Designing a minibinder against serine/threonine-protein phosphatase 5

The target was a fungal serine/threonine-protein phosphatase 5, represented by this sequence: MSSSNETRTSIEIAEEIKKQANTLFAEKKYLKAIEEYTKAIELNPNVPAYYTNRAQCYILTEGYGAAIM

The starting minibinder was: SEEKARAQVRAVARAAGLPEEDADRLFRLFRRVLRSIPDEREQDKVKDIAAYYFLRNLEAGKSPAEALRRVERLIDRYLRR

Backbone model:
């Protein structure tokens, strides 16, 4: 039960967490969105959008791209 | 970790349709980040931003080689402070 649940739910949980992260992003809560995108990546590291969405949060919260680019 | 960097490069390569040669070059740039920045959180930031701008350069019509050169300069500038 738990192994089957863990296998099947990790991909599904990652997408649910991404939806939560997207809501936080829309509310401009970028630091919290970073935390949620990171959780999604840990569960499914093969989704490009998780990384690019997190990158946008880093750029918006720290001026990271402006400072180094 | 190197395993995380490989997974991220695979994801970028799928998104961009990269040939293996270009994906390998991107991975080598990420490996420089891992070797040069001890903090894993900061590694993640630099890799994410690098991959983001790499994809943006491709969308703007630049070749993979040119996009990789721009990302390399970004990483070099960051590592020099």
């Amino acid at each position: 039960m738990s192994s089957s649940n863990e296998t099947r739910t990790s991909i599904e949980i990652a997408e649910e967490i991404k939806k939560q992260a997207n809501t936080l992003f829309a509310e401009k809560k970028y630091l919290k969105a970073i935390e949620e995108y990171t959780k999604a990546i840990e569960l499914n590291p093969n989704v490009p959008a998780y990384y690019t969405n997190r990158a946008q949060c880093y750029i918006l919260t720290e001026g990271y791209g402006a400072a180094i680019m | 970790s190197e395993e995380k960097a490989r997974a991220q490069v695979r994801a970028v390569a799928r998104a961009a349709g990269l040939p293996e040669e270009d994906a390998d070059r991107l991975f080598r740039l990420f490996r420089r980040v891992l070797r040069s920045i001890p903090d894993e959180r900061e590694q993640d930031k630099v890799k994410d931003i690098a991959a983001y701008y790499f994809l943006r350069n491709l969308e703007a019509g630049k070749s993979p080689a040119e996009a990789l050169r721009r990302v390399e300069r970004l990483i070099d500038r960051y590592l020099r402070r």

All structures and binding outcomes described here were computed rather than measured.

1. The first design carried Ala11Arg, in the binder's first helix, and predicted binding worsened sharply. Alanine had nestled against target Asn46, Pro48 and Tyr51, whereas arginine reached only Tyr51. Binder Ala7, Gln8 and Ala15 also lost their contacts, suggesting that the long, charged side chain kept the helix from lying close. The starting binder remained the incumbent, the best design so far.

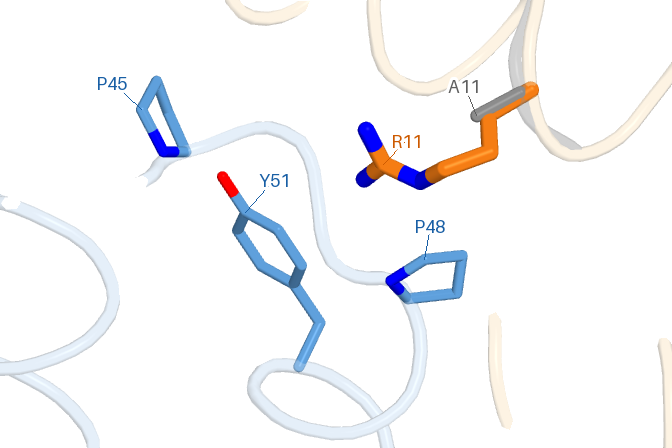
Ala11Arg near target Pro45, Pro48 and Tyr51, with the old binder overlaid on the new pose, the old side chain gray, the new one orange and target residues blue. Throughout, dashed lines are the polar contacts of just the one model drawn; the text follows the consensus of the predictions, so the two can differ.

2. With Asp48Asn and Ile49Phe in the binder's third helix, modelled association was strongly disfavored relative to the incumbent. Asp48 had formed a salt bridge with target Arg54, and Ile49 had rested on target Ile59 and Tyr64. The variant could not be placed reliably, so lost charge and added bulk both remained possible causes.

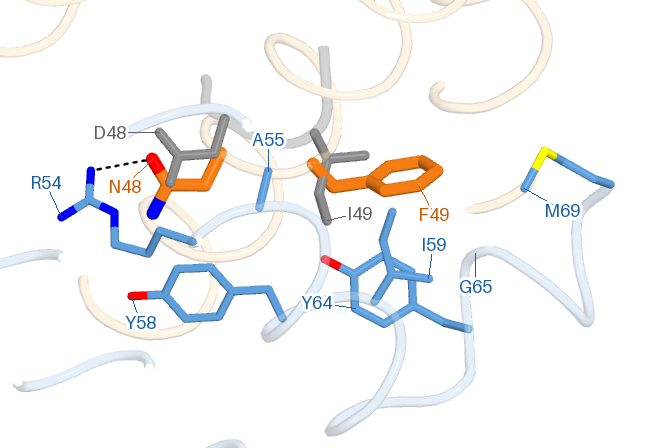
Asp48Asn and Ile49Phe beside target Arg54, Ala55, Tyr58, Ile59 and Tyr64.

3. The model suggested that Ala7Tyr with Asp48Tyr left affinity far lower than before. Binder Ala7 had touched target Pro45, while Asp48 had lain against target Ala55 and Tyr58 and paired with Arg54. No dependable arrangement emerged for this complex. Tyrosine could not supply the salt bridge, and either ring may have been too large.

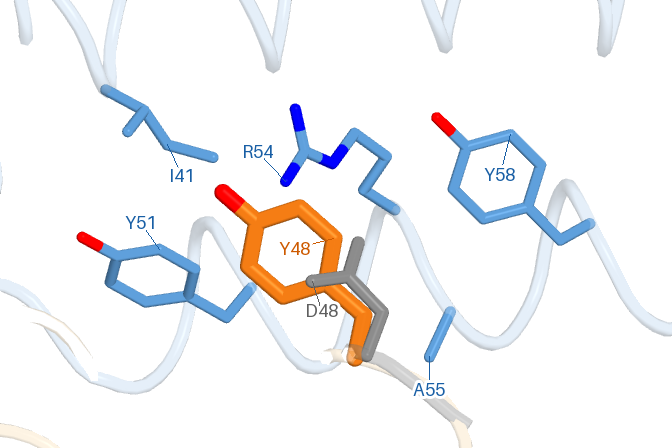
Asp48Tyr overlaid on the earlier design's pose, near target Tyr51, Arg54, Ala55 and Tyr58.

4. In simulations, the Ala7Ser variant was predicted to bind about as favorably as the incumbent. Serine met Pro45, in a target loop, just as alanine had, so this spot appeared to tolerate a small polar group. The substitution was not kept.

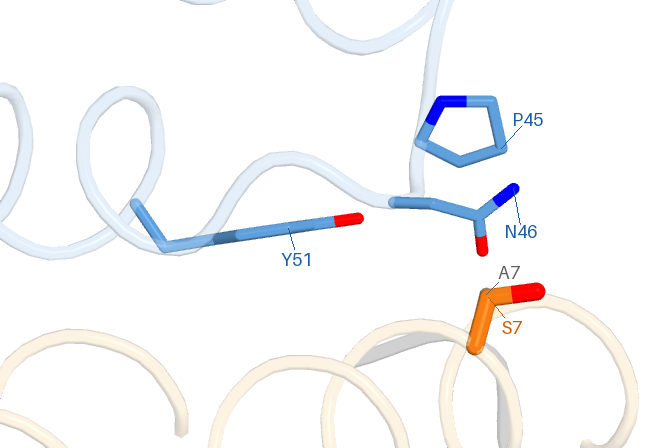
Ala7Ser with target Pro45, Asn46 and Tyr51.

5. Next came Leu74Ser, in the binder's fourth helix, and predicted binding held. Leucine had contacted target Ile68 and Met69. Serine gave up Met69 but stayed against Ile68 and hydrogen-bonded to its backbone, while binder Asp44 and Tyr53 picked up target Arg54 and Gly65, respectively. These gains may have offset the lost hydrophobic surface. The incumbent stayed.

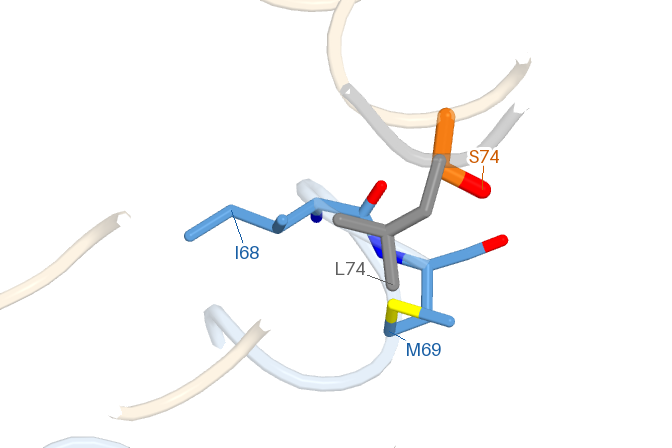
Leu74Ser beside target Ile68 and Met69.

6. For the binder carrying Ala11Tyr and Asp44Asn, computed association was much less favorable than the incumbent's. Tyr11 kept target Pro48 and Tyr51 but exchanged Asn46 for Thr52. In the third helix, Asn44 leaned on target Arg54, which aspartate had only grazed. Binder Ala15, Ile49 and Tyr52 all lost some packing. Crowding at position 11 would fit the first design, although this pair did not isolate it.

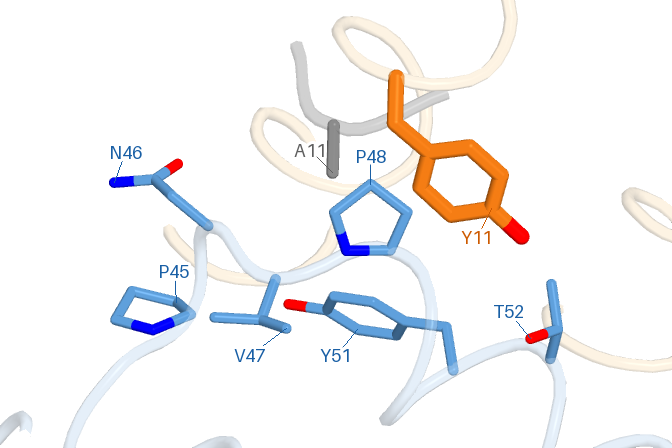
Ala11Tyr among target Asn46, Pro48, Tyr51 and Thr52.

7. According to the model, Tyr53Phe, in the binder's third helix, left affinity about where it was. Without its hydroxyl, the ring retained target Ile59 and released Met69. Binder Lys45 also parted from target Tyr64, and Leu74 from target Ile68. The hydroxyl seemed dispensable, but the substitution was not carried forward.

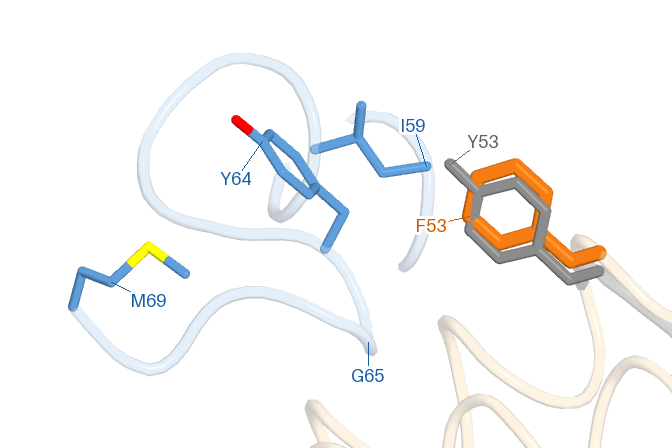
Tyr53Phe with target Ile59, Tyr64, Gly65 and Met69.

8. The Tyr52Leu variant was predicted to bind more favorably than the incumbent. This third-helix tyrosine had spread across target Thr52, Ala55, Gln56 and Ile59, whereas leucine touched only Thr52 and Ala55. Binder Asp48 gained target Tyr51, and Lys45 lost target Tyr64. A compact hydrophobic side chain may have let the helices settle together better despite its shorter reach. This design became the incumbent.

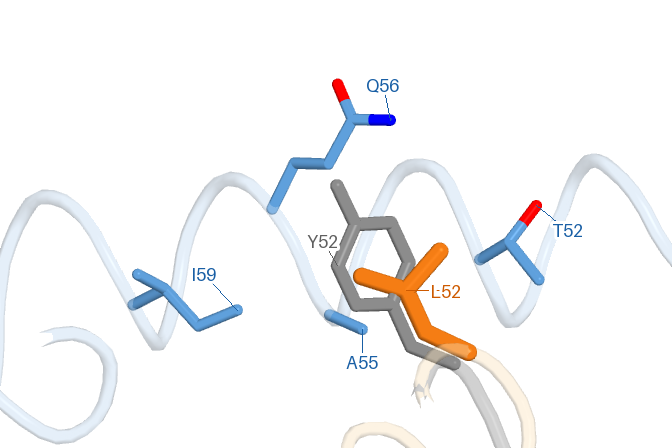
Tyr52Leu facing target Thr52, Ala55, Gln56 and Ile59.

9. Gln8Trp and Glu42Ile were then added to that design, and predicted binding worsened greatly. Tryptophan lay against target Tyr51 as glutamine had, and position 42, in the binder's third helix, made no lasting contact in either form. Binder Arg10 even gained a hydrogen bond to target Asn46, and Ala11 a contact with target Tyr51. The contacts did not explain the decline, and both substitutions were dropped.

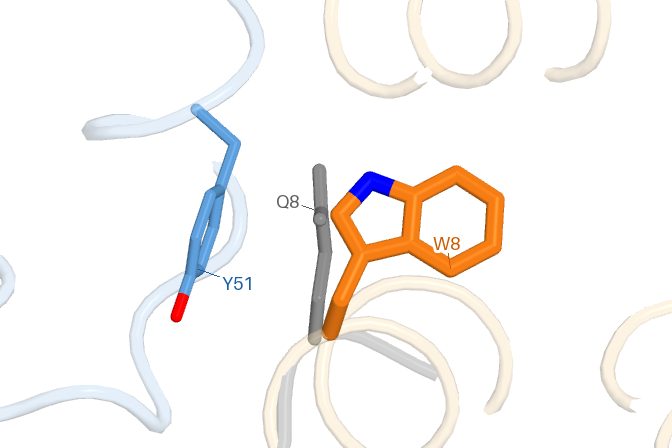
Gln8Trp next to target Tyr51.

10. For the binder with Gln8Asp and Lys45Gln, predicted association was heavily disfavored relative to the incumbent. Gln8 had touched target Tyr51, while Lys45, in the third helix, had run along target Tyr58 and formed a salt bridge with Glu62. The model found no trustworthy placement for the variant. Both substitutions made the binder more negative, perhaps a liability near Glu62, but neither could be blamed individually.

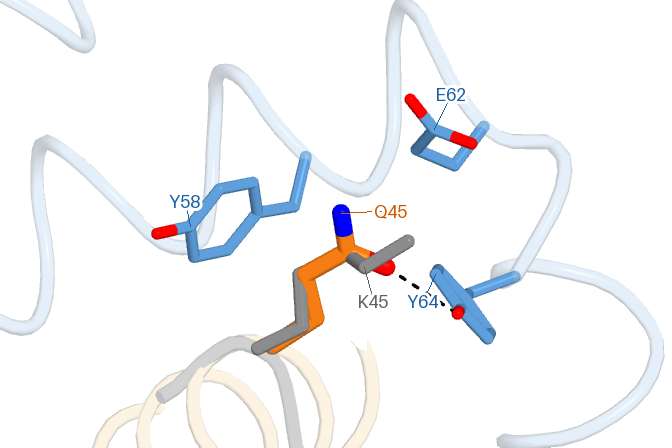
Lys45Gln near target Tyr58, Glu62 and Tyr64.

11. The model indicated that Lys45Met with Leu74Phe left affinity higher than before. Methionine gave up the salt bridge but still lay against target Tyr58 and Glu62, and phenylalanine kept leucine's contact with target Ile68. A flexible nonpolar chain may have suited the tyrosine ring, and a broad aromatic face may have covered Ile68 better. Their contributions were not separated, and both joined Tyr52Leu in the new incumbent.

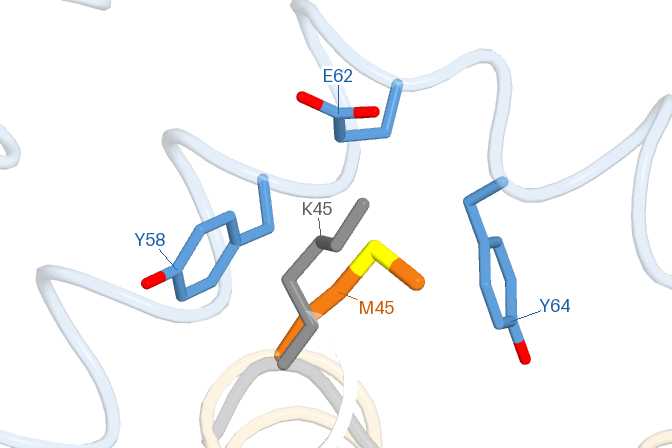
Lys45Met alongside target Tyr58, Glu62 and Tyr64.

12. In simulations, the Ala7Thr variant was predicted to bind about as well as the new incumbent. Threonine preserved the contact with target Pro45, as serine had. Binder Asp44 lost the packing and salt bridge that it made with target Arg54 in the incumbent, which suggested that this pairing was not essential. Alanine was retained.

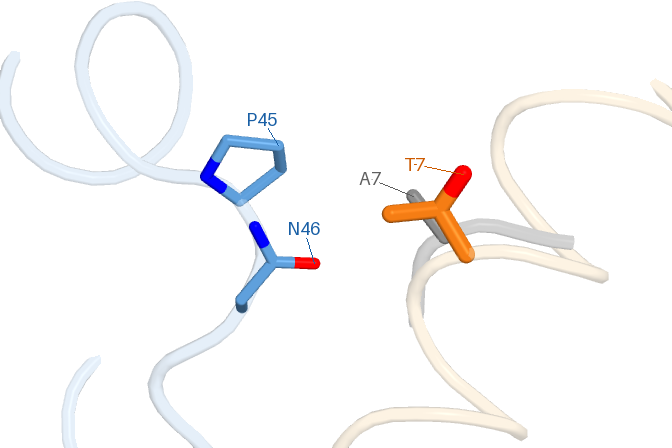
Ala7Thr beside target Pro45 and Asn46.

13. The next design combined Ala11Val with Leu52Met, and predicted binding worsened. Val11 added target Tyr51 to its contacts with Asn46 and Pro48, and Met52 extended to target Ile59. However, binder Ala7 lost target Pro45, and Asp48 lost target Tyr51. Either substituted side chain may have gained contact at its neighbors' expense. Neither was kept.

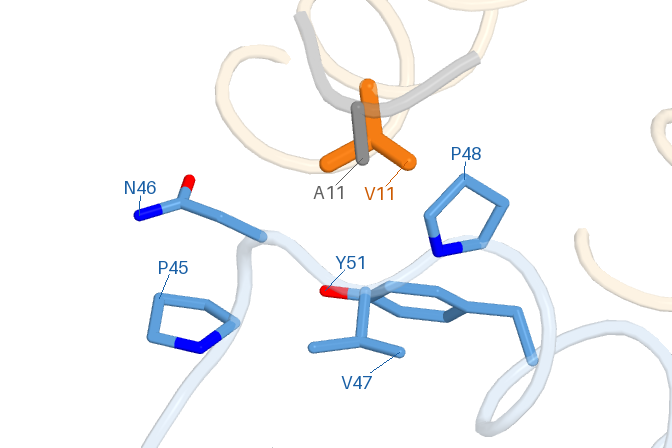
Ala11Val among target Pro45, Asn46, Pro48 and Tyr51.

14. With Ala16Gly in the binder's first helix, modelled association was on par with the incumbent. Neither residue engaged the target consistently. Glycine tends to destabilize helices, but no such cost was apparent in the prediction. The incumbent was unchanged.

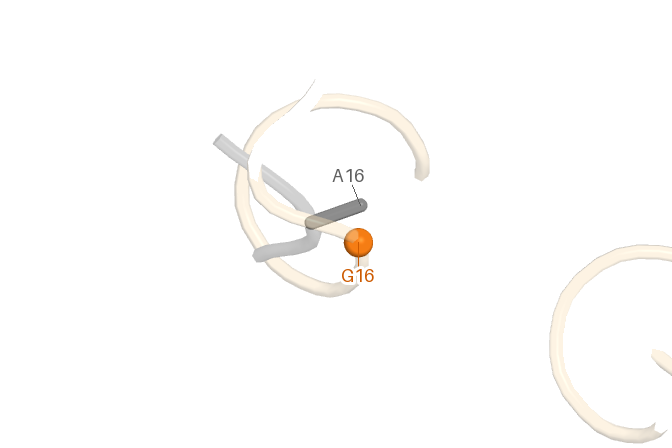
Ala16Gly, with no target residue near enough to draw.

15. The model suggested that Asp39Ser, in a binder loop, and Pro64Ala, in its fourth helix, left affinity essentially unchanged. Neither position held a persistent target contact before or after, which probably explained the indifference. The pair was not adopted.

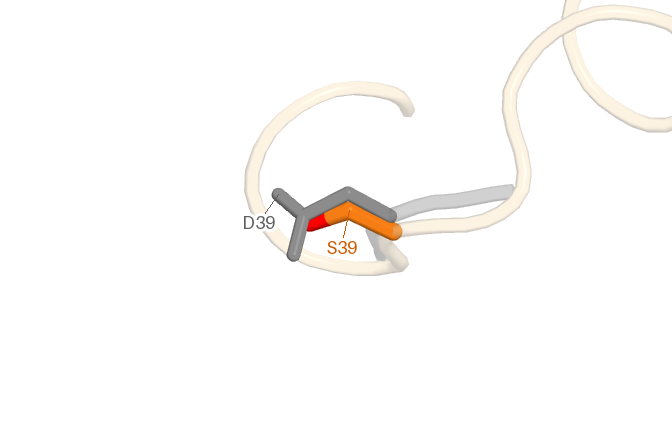
Asp39Ser, with no target residue within drawing range.

16. The Ile49Met variant was predicted to bind less favorably than the incumbent. Methionine met the same target residues, Ile59 and Tyr64, so the contacts alone gave no explanation. Branched, less flexible isoleucine may have fitted this hydrophobic patch more snugly, and it was retained.

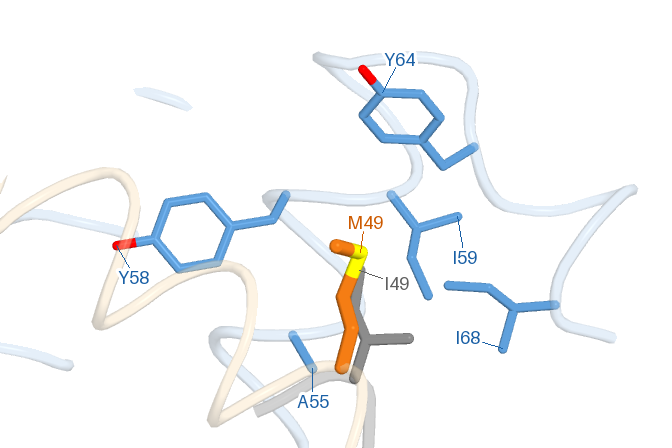
Ile49Met amid target Tyr58, Ile59, Tyr64 and Ile68.

The best design overall was the eleventh, carrying Lys45Met, Tyr52Leu and Leu74Phe. It had a confidently modelled interface and was predicted to bind better than the start. Its sequence was: SEEKARAQVRAVARAAGLPEEDADRLFRLFRRVLRSIPDEREQDMVKDIAALYFLRNLEAGKSPAEALRRVERFIDRYLRR

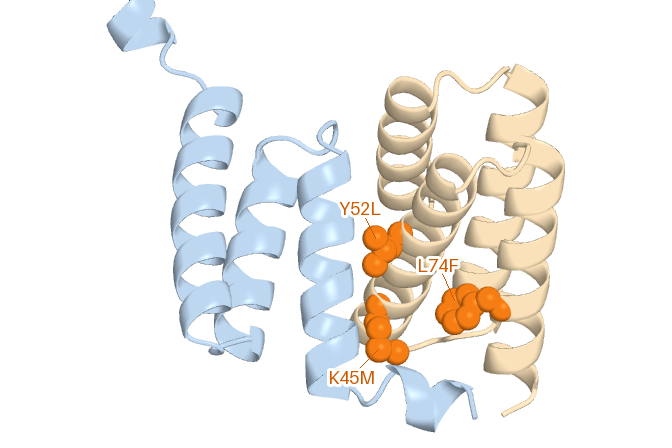
The final complex, with the target pale blue, the binder pale orange and the Lys45Met, Tyr52Leu and Leu74Phe side chains as orange spheres.

The predictions favored a largely hydrophobic interface centered on the binder's third helix: compact Leu52 against target Thr52 and Ala55, branched Ile49 against target Ile59 and Tyr64, and acidic Asp48 paired with target Arg54. Binder Met45 on target Tyr58 and Glu62, and Phe74 on target Ile68, were favored as a pair. In the first helix, small side chains suited the surface around target Pro45 and Pro48: alanine at binder position 11, and alanine, serine or threonine at 7. Gln8 on target Tyr51 and the untested Ala15 completed that face.

The predictions argued most directly against arginine at binder position 11 and methionine at 49. They also disfavored designs that otherwise enlarged Ala11 or replaced Gln8 or Asp48, although that evidence came only from paired substitutions.